The target was a YbjN domain-containing protein from Deinococcus.

Target sequence: MKRNLLPLPLFLATLSLTALAPAHAVTADVLDARPASLVKVLSDEGYKPELRPGDDKTQPSIALKVSGDTIYLYFSGCENGLCRRVTASNGFEFPKDRGGLTKMLAGWNAEWYSQAYEDKDGVYLDASYMLTGGYTKANFTAWFDAYLEDYGDFGEKLY

Starting nanobody, numbered sequentially along the chain: DVQLVESGGGLVQAGGSLRLSCAASGFTISFGYMYWGRQAPGKGREWVSGIDGRSGSTAYASSVKGRFTISRDNAKNTLYLQMNNLKPEDTALYYCVKEKGGRGPSSTFEDGDDYWGQGTQVTVSS

Here is the predicted structure of the unmutated complex.
Amino acid sequence: MKRNLLPLPLFLATLSLTALAPAHAVTADVLDARPASLVKVLSDEGYKPELRPGDDKTQPSIALKVSGDTIYLYFSGCENGLCRRVTASNGFEFPKDRGGLTKMLAGWNAEWYSQAYEDKDGVYLDASYMLTGGYTKANFTAWFDAYLEDYGDFGEKLY
Amino acid sequence: DVQLVESGGGLVQAGGSLRLSCAASGFTISFGYMYWGRQAPGKGREWVSGIDGRSGSTAYASSVKGRFTISRDNAKNTLYLQMNNLKPEDTALYYCVKEKGGRGPSSTFEDGDDYWGQGTQVTVSS
Repeated sequence: MKRNLLPLPLFLATLSLTALAPAHAVTADVLDARPASLVKVLSDEGYKPELRPGDDKTQPSIALKVSGDTIYLYFSGCENGLCRRVTASNGFEFPKDRGGLTKMLAGWNAEWYSQAYEDKDGVYLDASYMLTGGYTKANFTAWFDAYLEDYGDFGEKLY
Repeated sequence: DVQLVESGGGLVQAGGSLRLSCAASGFTISFGYMYWGRQAPGKGREWVSGIDGRSGSTAYASSVKGRFTISRDNAKNTLYLQMNNLKPEDTALYYCVKEKGGRGPSSTFEDGDDYWGQGTQVTVSS
């Protein structure tokens, strides 16, 4: 592709003008990486999350019902009650006709932002969210809504 | 169809041991959360012990911690509860539960309760 290199145009002289548009300022609290903070986010959104503490070998998780299914969220990288990441990871039984399953999963992973994979027991759909550095309710909720949409769409494609 | 069939209950003297089994069919126990509950005569249901199929995390009620061990055999699709140092207070109907979750060819999209077994009776004599 042939390109004429333009300097990044500074059309800003005209834009700053215009100060015309009313701007909406969004002030959002940044939440910490404690599992309890995320439980509160989910509760505020109308879910009924249940925090499940880990043991000496495992990290905490959250379980919540969505449309009759239990959706699980798993924390990882936890130290002193602060966790680096949370992963939605939920399983599907193998379809009756498993022909083409590997190709279907490869196609999913090439086009969608959640990760699908199989193991000996079935198929999983995963997506991860970084908690390190803080997050807003709106950002987490957008990510979680997208995962739930993928969860439904993936189930329809799998069967 | 999801089925949970408990076995291994019986009469045992205090201090004894029993191992309960829960044979699962219609779903893979590697998914989601399963647990044992119990209901003693004249009392409500009590959560006893659970296991997360994904992480392997286990949890126990304080009344049984150190005496009971939950485990599973994924190849047999079976959940276990090893109960040691049994006390008369452990007398109850014991049942296994699978949290509804994961989808399969026969899954529905409607709301519903978790899946429950019929239970197996454990009686601990003093």

All structures and changes in binding described here came from computation, not from measurement.

The first variant, Y33K+R103F, gave a large predicted loss against its parent, the starting nanobody. Binder Tyr33 in CDR1 had rested against target Arg52 and Tyr72, while Arg103 in CDR3 had formed a salt bridge with target Asp69. The variant could not be placed reliably on the target, and neither swap could be blamed alone.

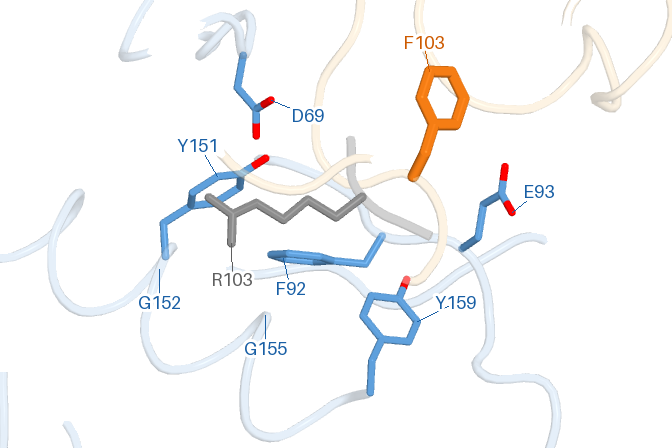
R103F beside target Asp69, Phe92, Tyr151 and Tyr159, with the old side chain gray, the new one orange and target residues blue. Throughout, dashed lines are the polar contacts of just the one model drawn; the text counts only contacts that most of the models share.

G104S brought a predicted gain and became the parent. This CDR3 glycine had hydrogen-bonded through its backbone to target Tyr159, whereas serine lay against target Glu93. Binder Glu99 also gained packing with target Tyr72. The added contact, or a less flexible loop, may have helped.

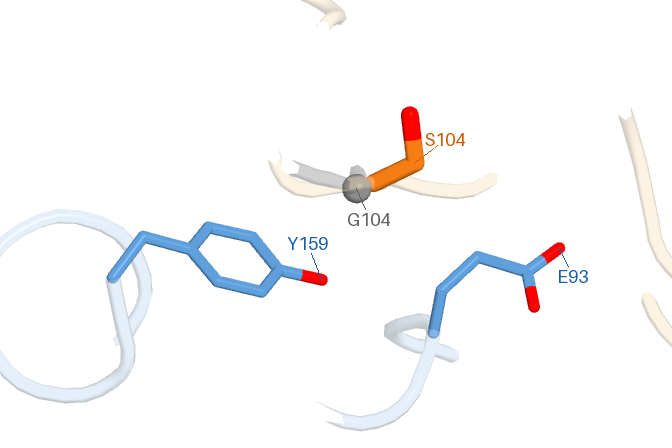
G104S with target Glu93 and Tyr159.

S30K+G101R was far inferior by the score. Ser30 in CDR1 had hydrogen-bonded to target Asp121, and Gly101 in CDR3 had grazed target Asp69 and Thr70. Long side chains may not have fitted despite the nearby negative charges, but no dependable complex emerged to show this.

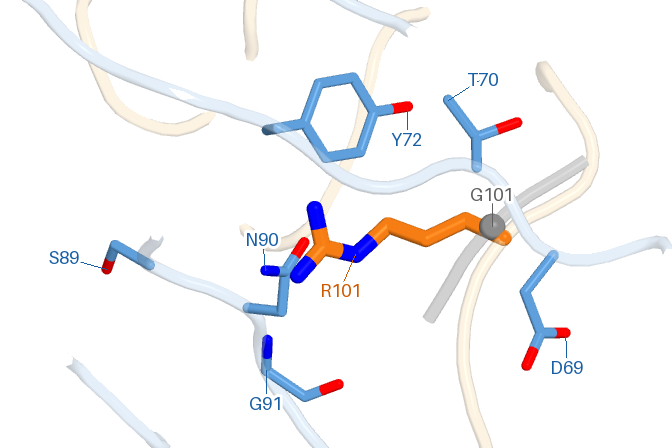
G101R near target Asp69, Thr70 and Tyr72.

A large predicted loss followed E110L+G112E in CDR3. Leu110 gave up the glutamate's faint contact with target Gly68, while Glu112 settled against Gly68 instead of brushing target Lys65 as the glycine had. These modest changes did not explain the size of the loss.

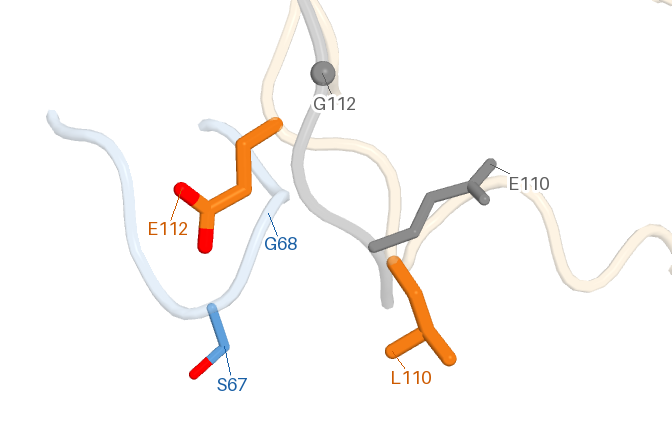
E110L+G112E beside target Ser67 and Gly68.

D52M+S55Y in CDR2 scored far below the parent. Both original residues had touched target Tyr74, with Asp52 also hydrogen-bonding to it. The variant had no trustworthy modelled position, so loss of that bond and crowding of the tyrosine remained only possible causes.

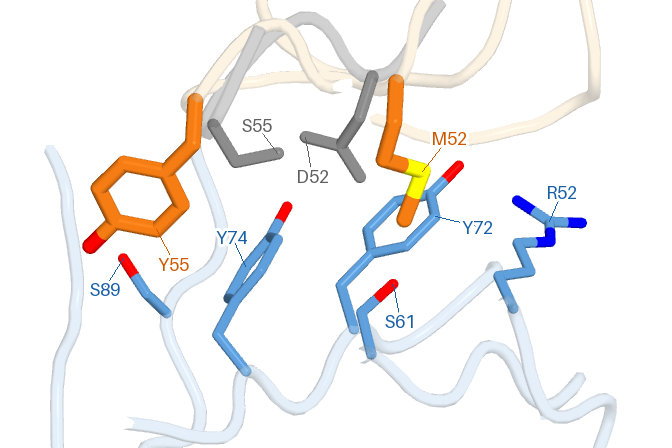
D52M+S55Y around target Tyr72 and Tyr74.

For S30M+R54W, the predicted loss was large. Binder Ser30 had bonded to target Asp121, and Arg54 in CDR2 had lain against target Tyr74 and Tyr124, hydrogen-bonded to Ser89 and Tyr117, and paired with Asp126. The hydrophobic replacements probably could not sustain this polar network, although their placement was uncertain.

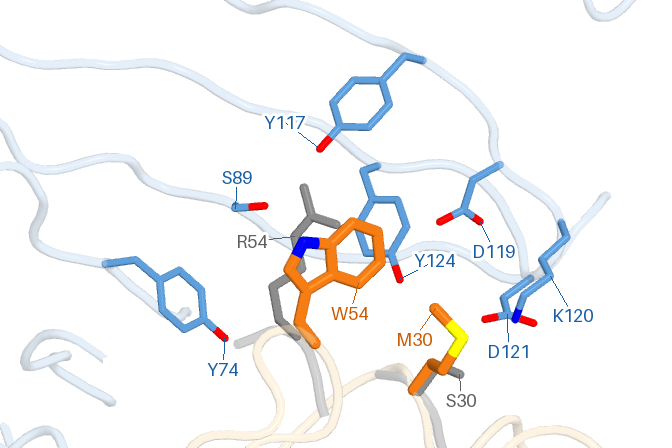
S30M+R54W laid onto the parent's pose, with target Tyr74, Ser89, Tyr117, Asp121 and Tyr124.

R54S alone was inferior by the score. Serine still reached target Tyr74 but lost the arginine's hydrogen bonds, salt bridge and contact with target Tyr124. This suggested that the site suited a long side chain able to lie along aromatic rings and donate hydrogen bonds at its tip.

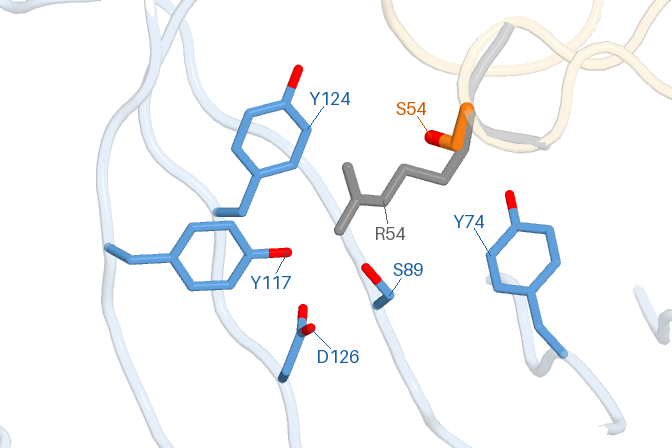
R54S with target Tyr74, Ser89, Tyr117, Tyr124 and Asp126.

R103Y+G112W left predicted binding about the same, and the parent was kept. Like the arginine, binder Tyr103 sat against target Phe92 and Tyr151. It added packing with target Gly155 and Tyr159 but lost the backbone bond to Glu93, perhaps an even trade. Binder Trp112 only skimmed target Gly68.

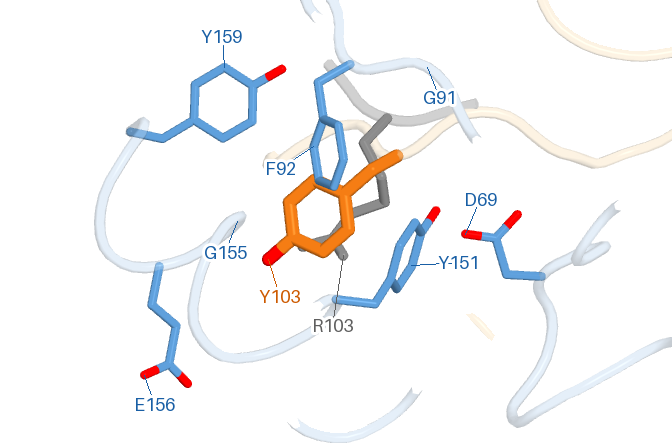
R103Y among target Phe92, Tyr151, Gly155 and Tyr159.

K100P+S106D in CDR3 was superior by the score, and both swaps were carried forward. Pro100 kept the lysine's backbone hydrogen bonding to target Thr70 and added contact with Asp69. Neither serine nor aspartate at binder position 106 held a steady contact, and binder Arg54 lost its salt bridge to target Asp126. Proline may have stiffened the loop in a suitable shape, but its effect was not isolated.

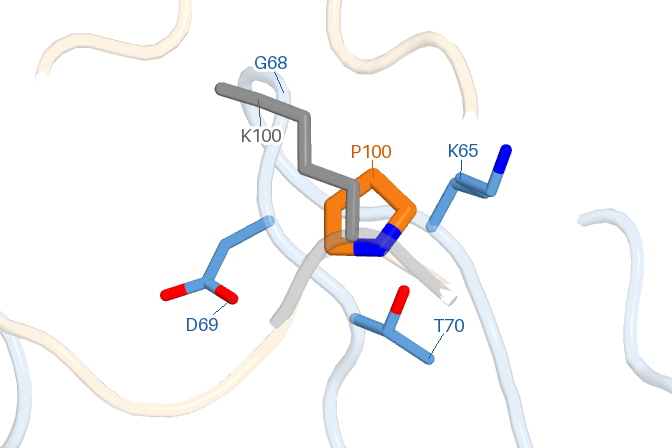
K100P beside target Lys65, Asp69 and Thr70.

S55F made no appreciable difference to the score and was not adopted. Phenylalanine leaned on target Tyr74 as serine had, and binder Thr28 gained contact with target Asp121. Tolerance of a ring here hinted that D52M had been the more damaging half of D52M+S55Y, though tyrosine was never tried alone.

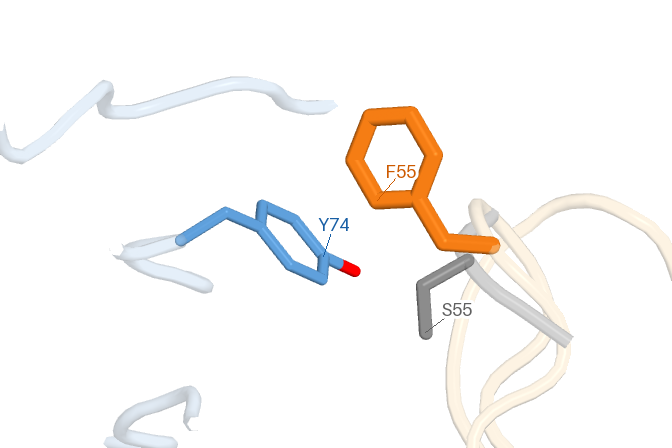
S55F next to target Tyr74.

F31L+R103I produced a predicted gain and became the parent. In CDR1, Leu31 kept the phenylalanine's contacts with target Glu93 and Tyr124, dropped Gly91, Phe92 and Gly122, and met Asp121. Binder Ile103 merely brushed target Tyr159, giving up the arginine's backbone bonds and its packing with Phe92 and Tyr151. Elsewhere, binder Arg54 and Pro100 gained packing with target Ser89 and Lys65, respectively, while binder Ser30, Ser55 and Ser104 lost some. With so much contact surrendered, the gain had no obvious structural explanation.

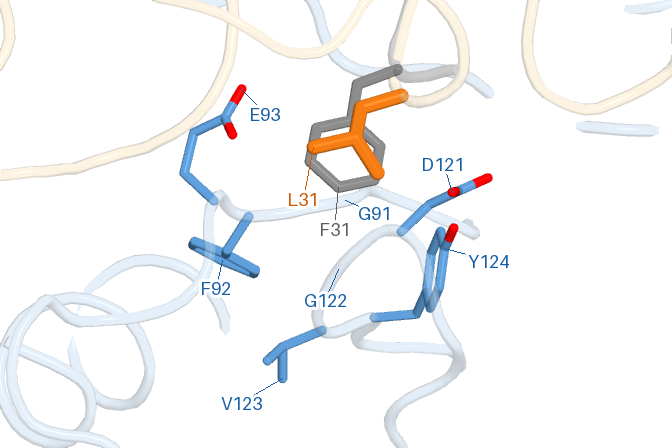
F31L with target Gly91, Phe92, Glu93, Asp121 and Tyr124.

I103R+E110Q scored level with the parent, which stayed in place. The restored arginine again lay against target Phe92 and Tyr151 and bonded through its backbone to Glu93, while binder Gln110 grazed target Ser67 and Gly68. Binder Leu31 and Arg54 each lost some packing. The richer contacts at position 103 thus seemed to offer little net advantage.

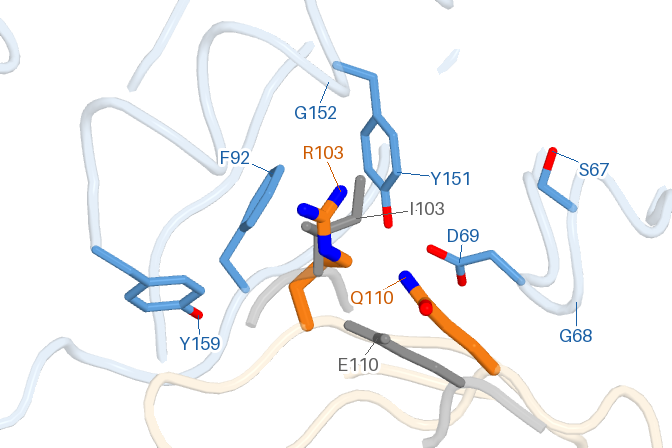
I103R+E110Q with target Ser67, Gly68, Phe92, Tyr151 and Tyr159.

Neither gain nor loss was predicted for D113Y, and it was set aside. This CDR3 position had no stable target contact with either side chain. Binder Arg54 lost its packing with target Ser89, and a salt bridge that binder Asp106 had by now formed with target Lys96 disappeared, both at no evident cost.

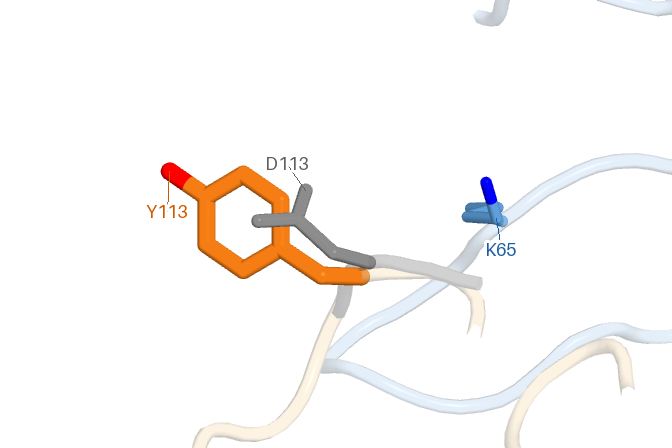
D113Y with target Lys65.

T28D+S104Y led to a large predicted loss. In CDR1, Asp28 kept the backbone bond to target Glu93 but lost the threonine's side-chain bond and brought a negative charge close to target Asp121. Binder Tyr104 made only glancing contact with target Tyr159, against which the parent's serine had rested. Charge repulsion was a plausible cause, though the swaps were not separated.

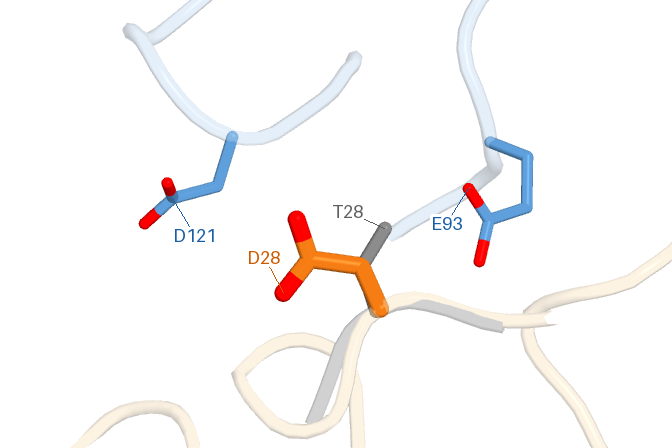
T28D near target Glu93 and Asp121.

By the score, L31F+G112D was inferior to the parent. Binder Phe31 regained target Gly91, Phe92 and Gly122. Binder Asp112 kept the glycine's backbone bond to target Lys65, added packing there and bonded to the backbone of target Gly68, while binder Arg54 lost packing with target Ser89. The broader contact did not account for the loss, which was consistent with a preference for leucine at 31, glycine at 112, or both.

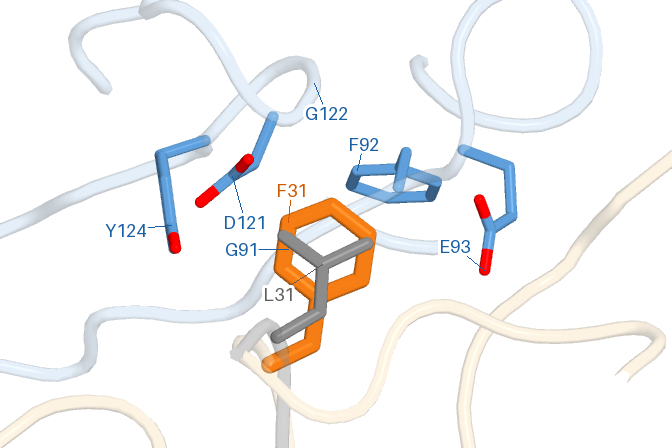
L31F among target Gly91, Phe92, Glu93, Gly122 and Tyr124.

With L31Q, the prediction was a large loss. Glutamine kept contact with target Tyr124 and reached Gly91, but exchanged the leucine's packing against Glu93 and Asp121 for hydrogen bonds to the backbone of target Phe92 and Asp121. Those bonds may not have repaid the cost of stripping water from the amide.

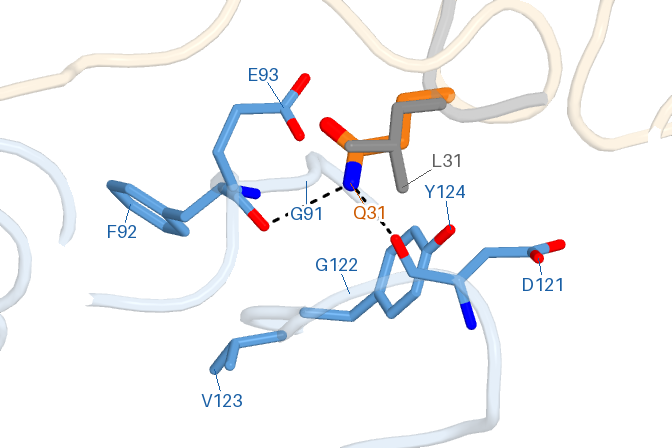
L31Q with target Gly91, Phe92, Asp121 and Tyr124.

F27L+D106Y was about equal to the parent by the score and was not retained. Leu27 in CDR1, like the phenylalanine, hardly reached target Glu93. Binder Tyr106 replaced the salt bridge to target Lys96 with packing against the same lysine, again suggesting that this charge pair was dispensable.

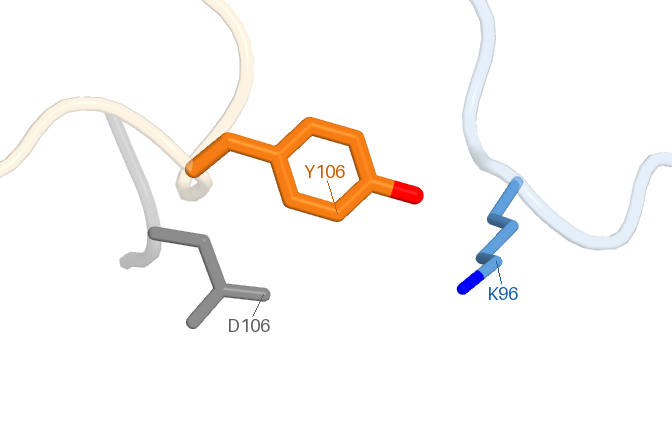
D106Y beside target Lys96.

F27V left the score essentially unchanged, so the parent stood. Valine was as marginal to target Glu93 as phenylalanine had been. Binder Gly102 gained backbone bonds to target Asp69 and Tyr151, and packing shifted around binder Leu31 and Arg54, with no net predicted benefit.

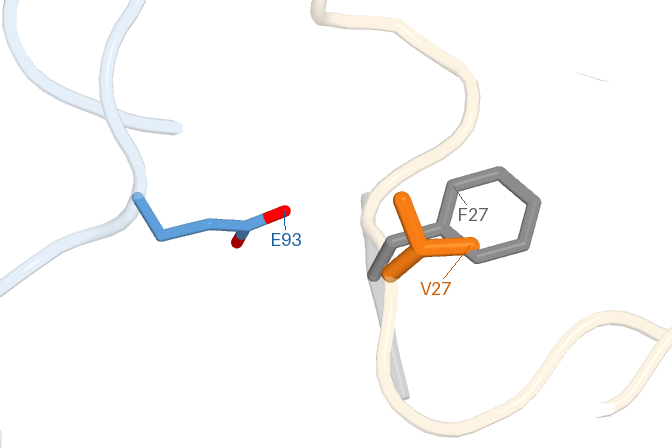
F27V near target Glu93.

The best design carried F31L+K100P+R103I+G104S+S106D. It was far superior to the starting nanobody by the score, and its interface was modelled with confidence.

Final sequence: DVQLVESGGGLVQAGGSLRLSCAASGFTISLGYMYWGRQAPGKGREWVSGIDGRSGSTAYASSVKGRFTISRDNAKNTLYLQMNNLKPEDTALYYCVKEPGGISPDSTFEDGDDYWGQGTQVTVSS

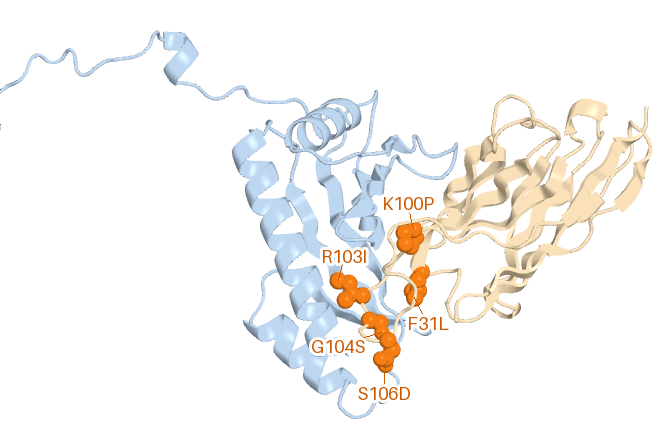
The final complex, with the target pale blue, the binder pale orange and side chains that differ from the start as orange spheres.

Overall, the predictions favored a binder that engaged this target with all three loops. In CDR1, they favored small hydroxyl side chains at 28 and 30, bonding to target Glu93 and Asp121, and a hydrophobic residue at 31, leucine in the best design, against target Tyr124. Binder Tyr33 covered target Arg52 and Tyr72. In CDR2, they favored keeping Asp52 on target Tyr74 and the long Arg54 across target Tyr74, Ser89 and Tyr124. Of these preferences, only those at 31 and 54 had support from single swaps.

In CDR3, the predictions favored Ser104 and, as part of a paired swap, Pro100, whose backbone bonded to target Thr70. Binder Glu99 and Asp114 formed salt bridges with target Arg52 and Lys65, respectively, but were never varied, nor were the hydrogen-bonding Ser57 and Thr58 in CDR2. Binder positions 27, 55, 103, 106 and 113 appeared tolerant. The predictions argued against glutamine at 31 and shortening Arg54 to serine and, less directly, against acidic residues at 28 or 112 and long side chains at 30 or 101. Extra modelled contacts alone were not a reliable sign of a predicted gain.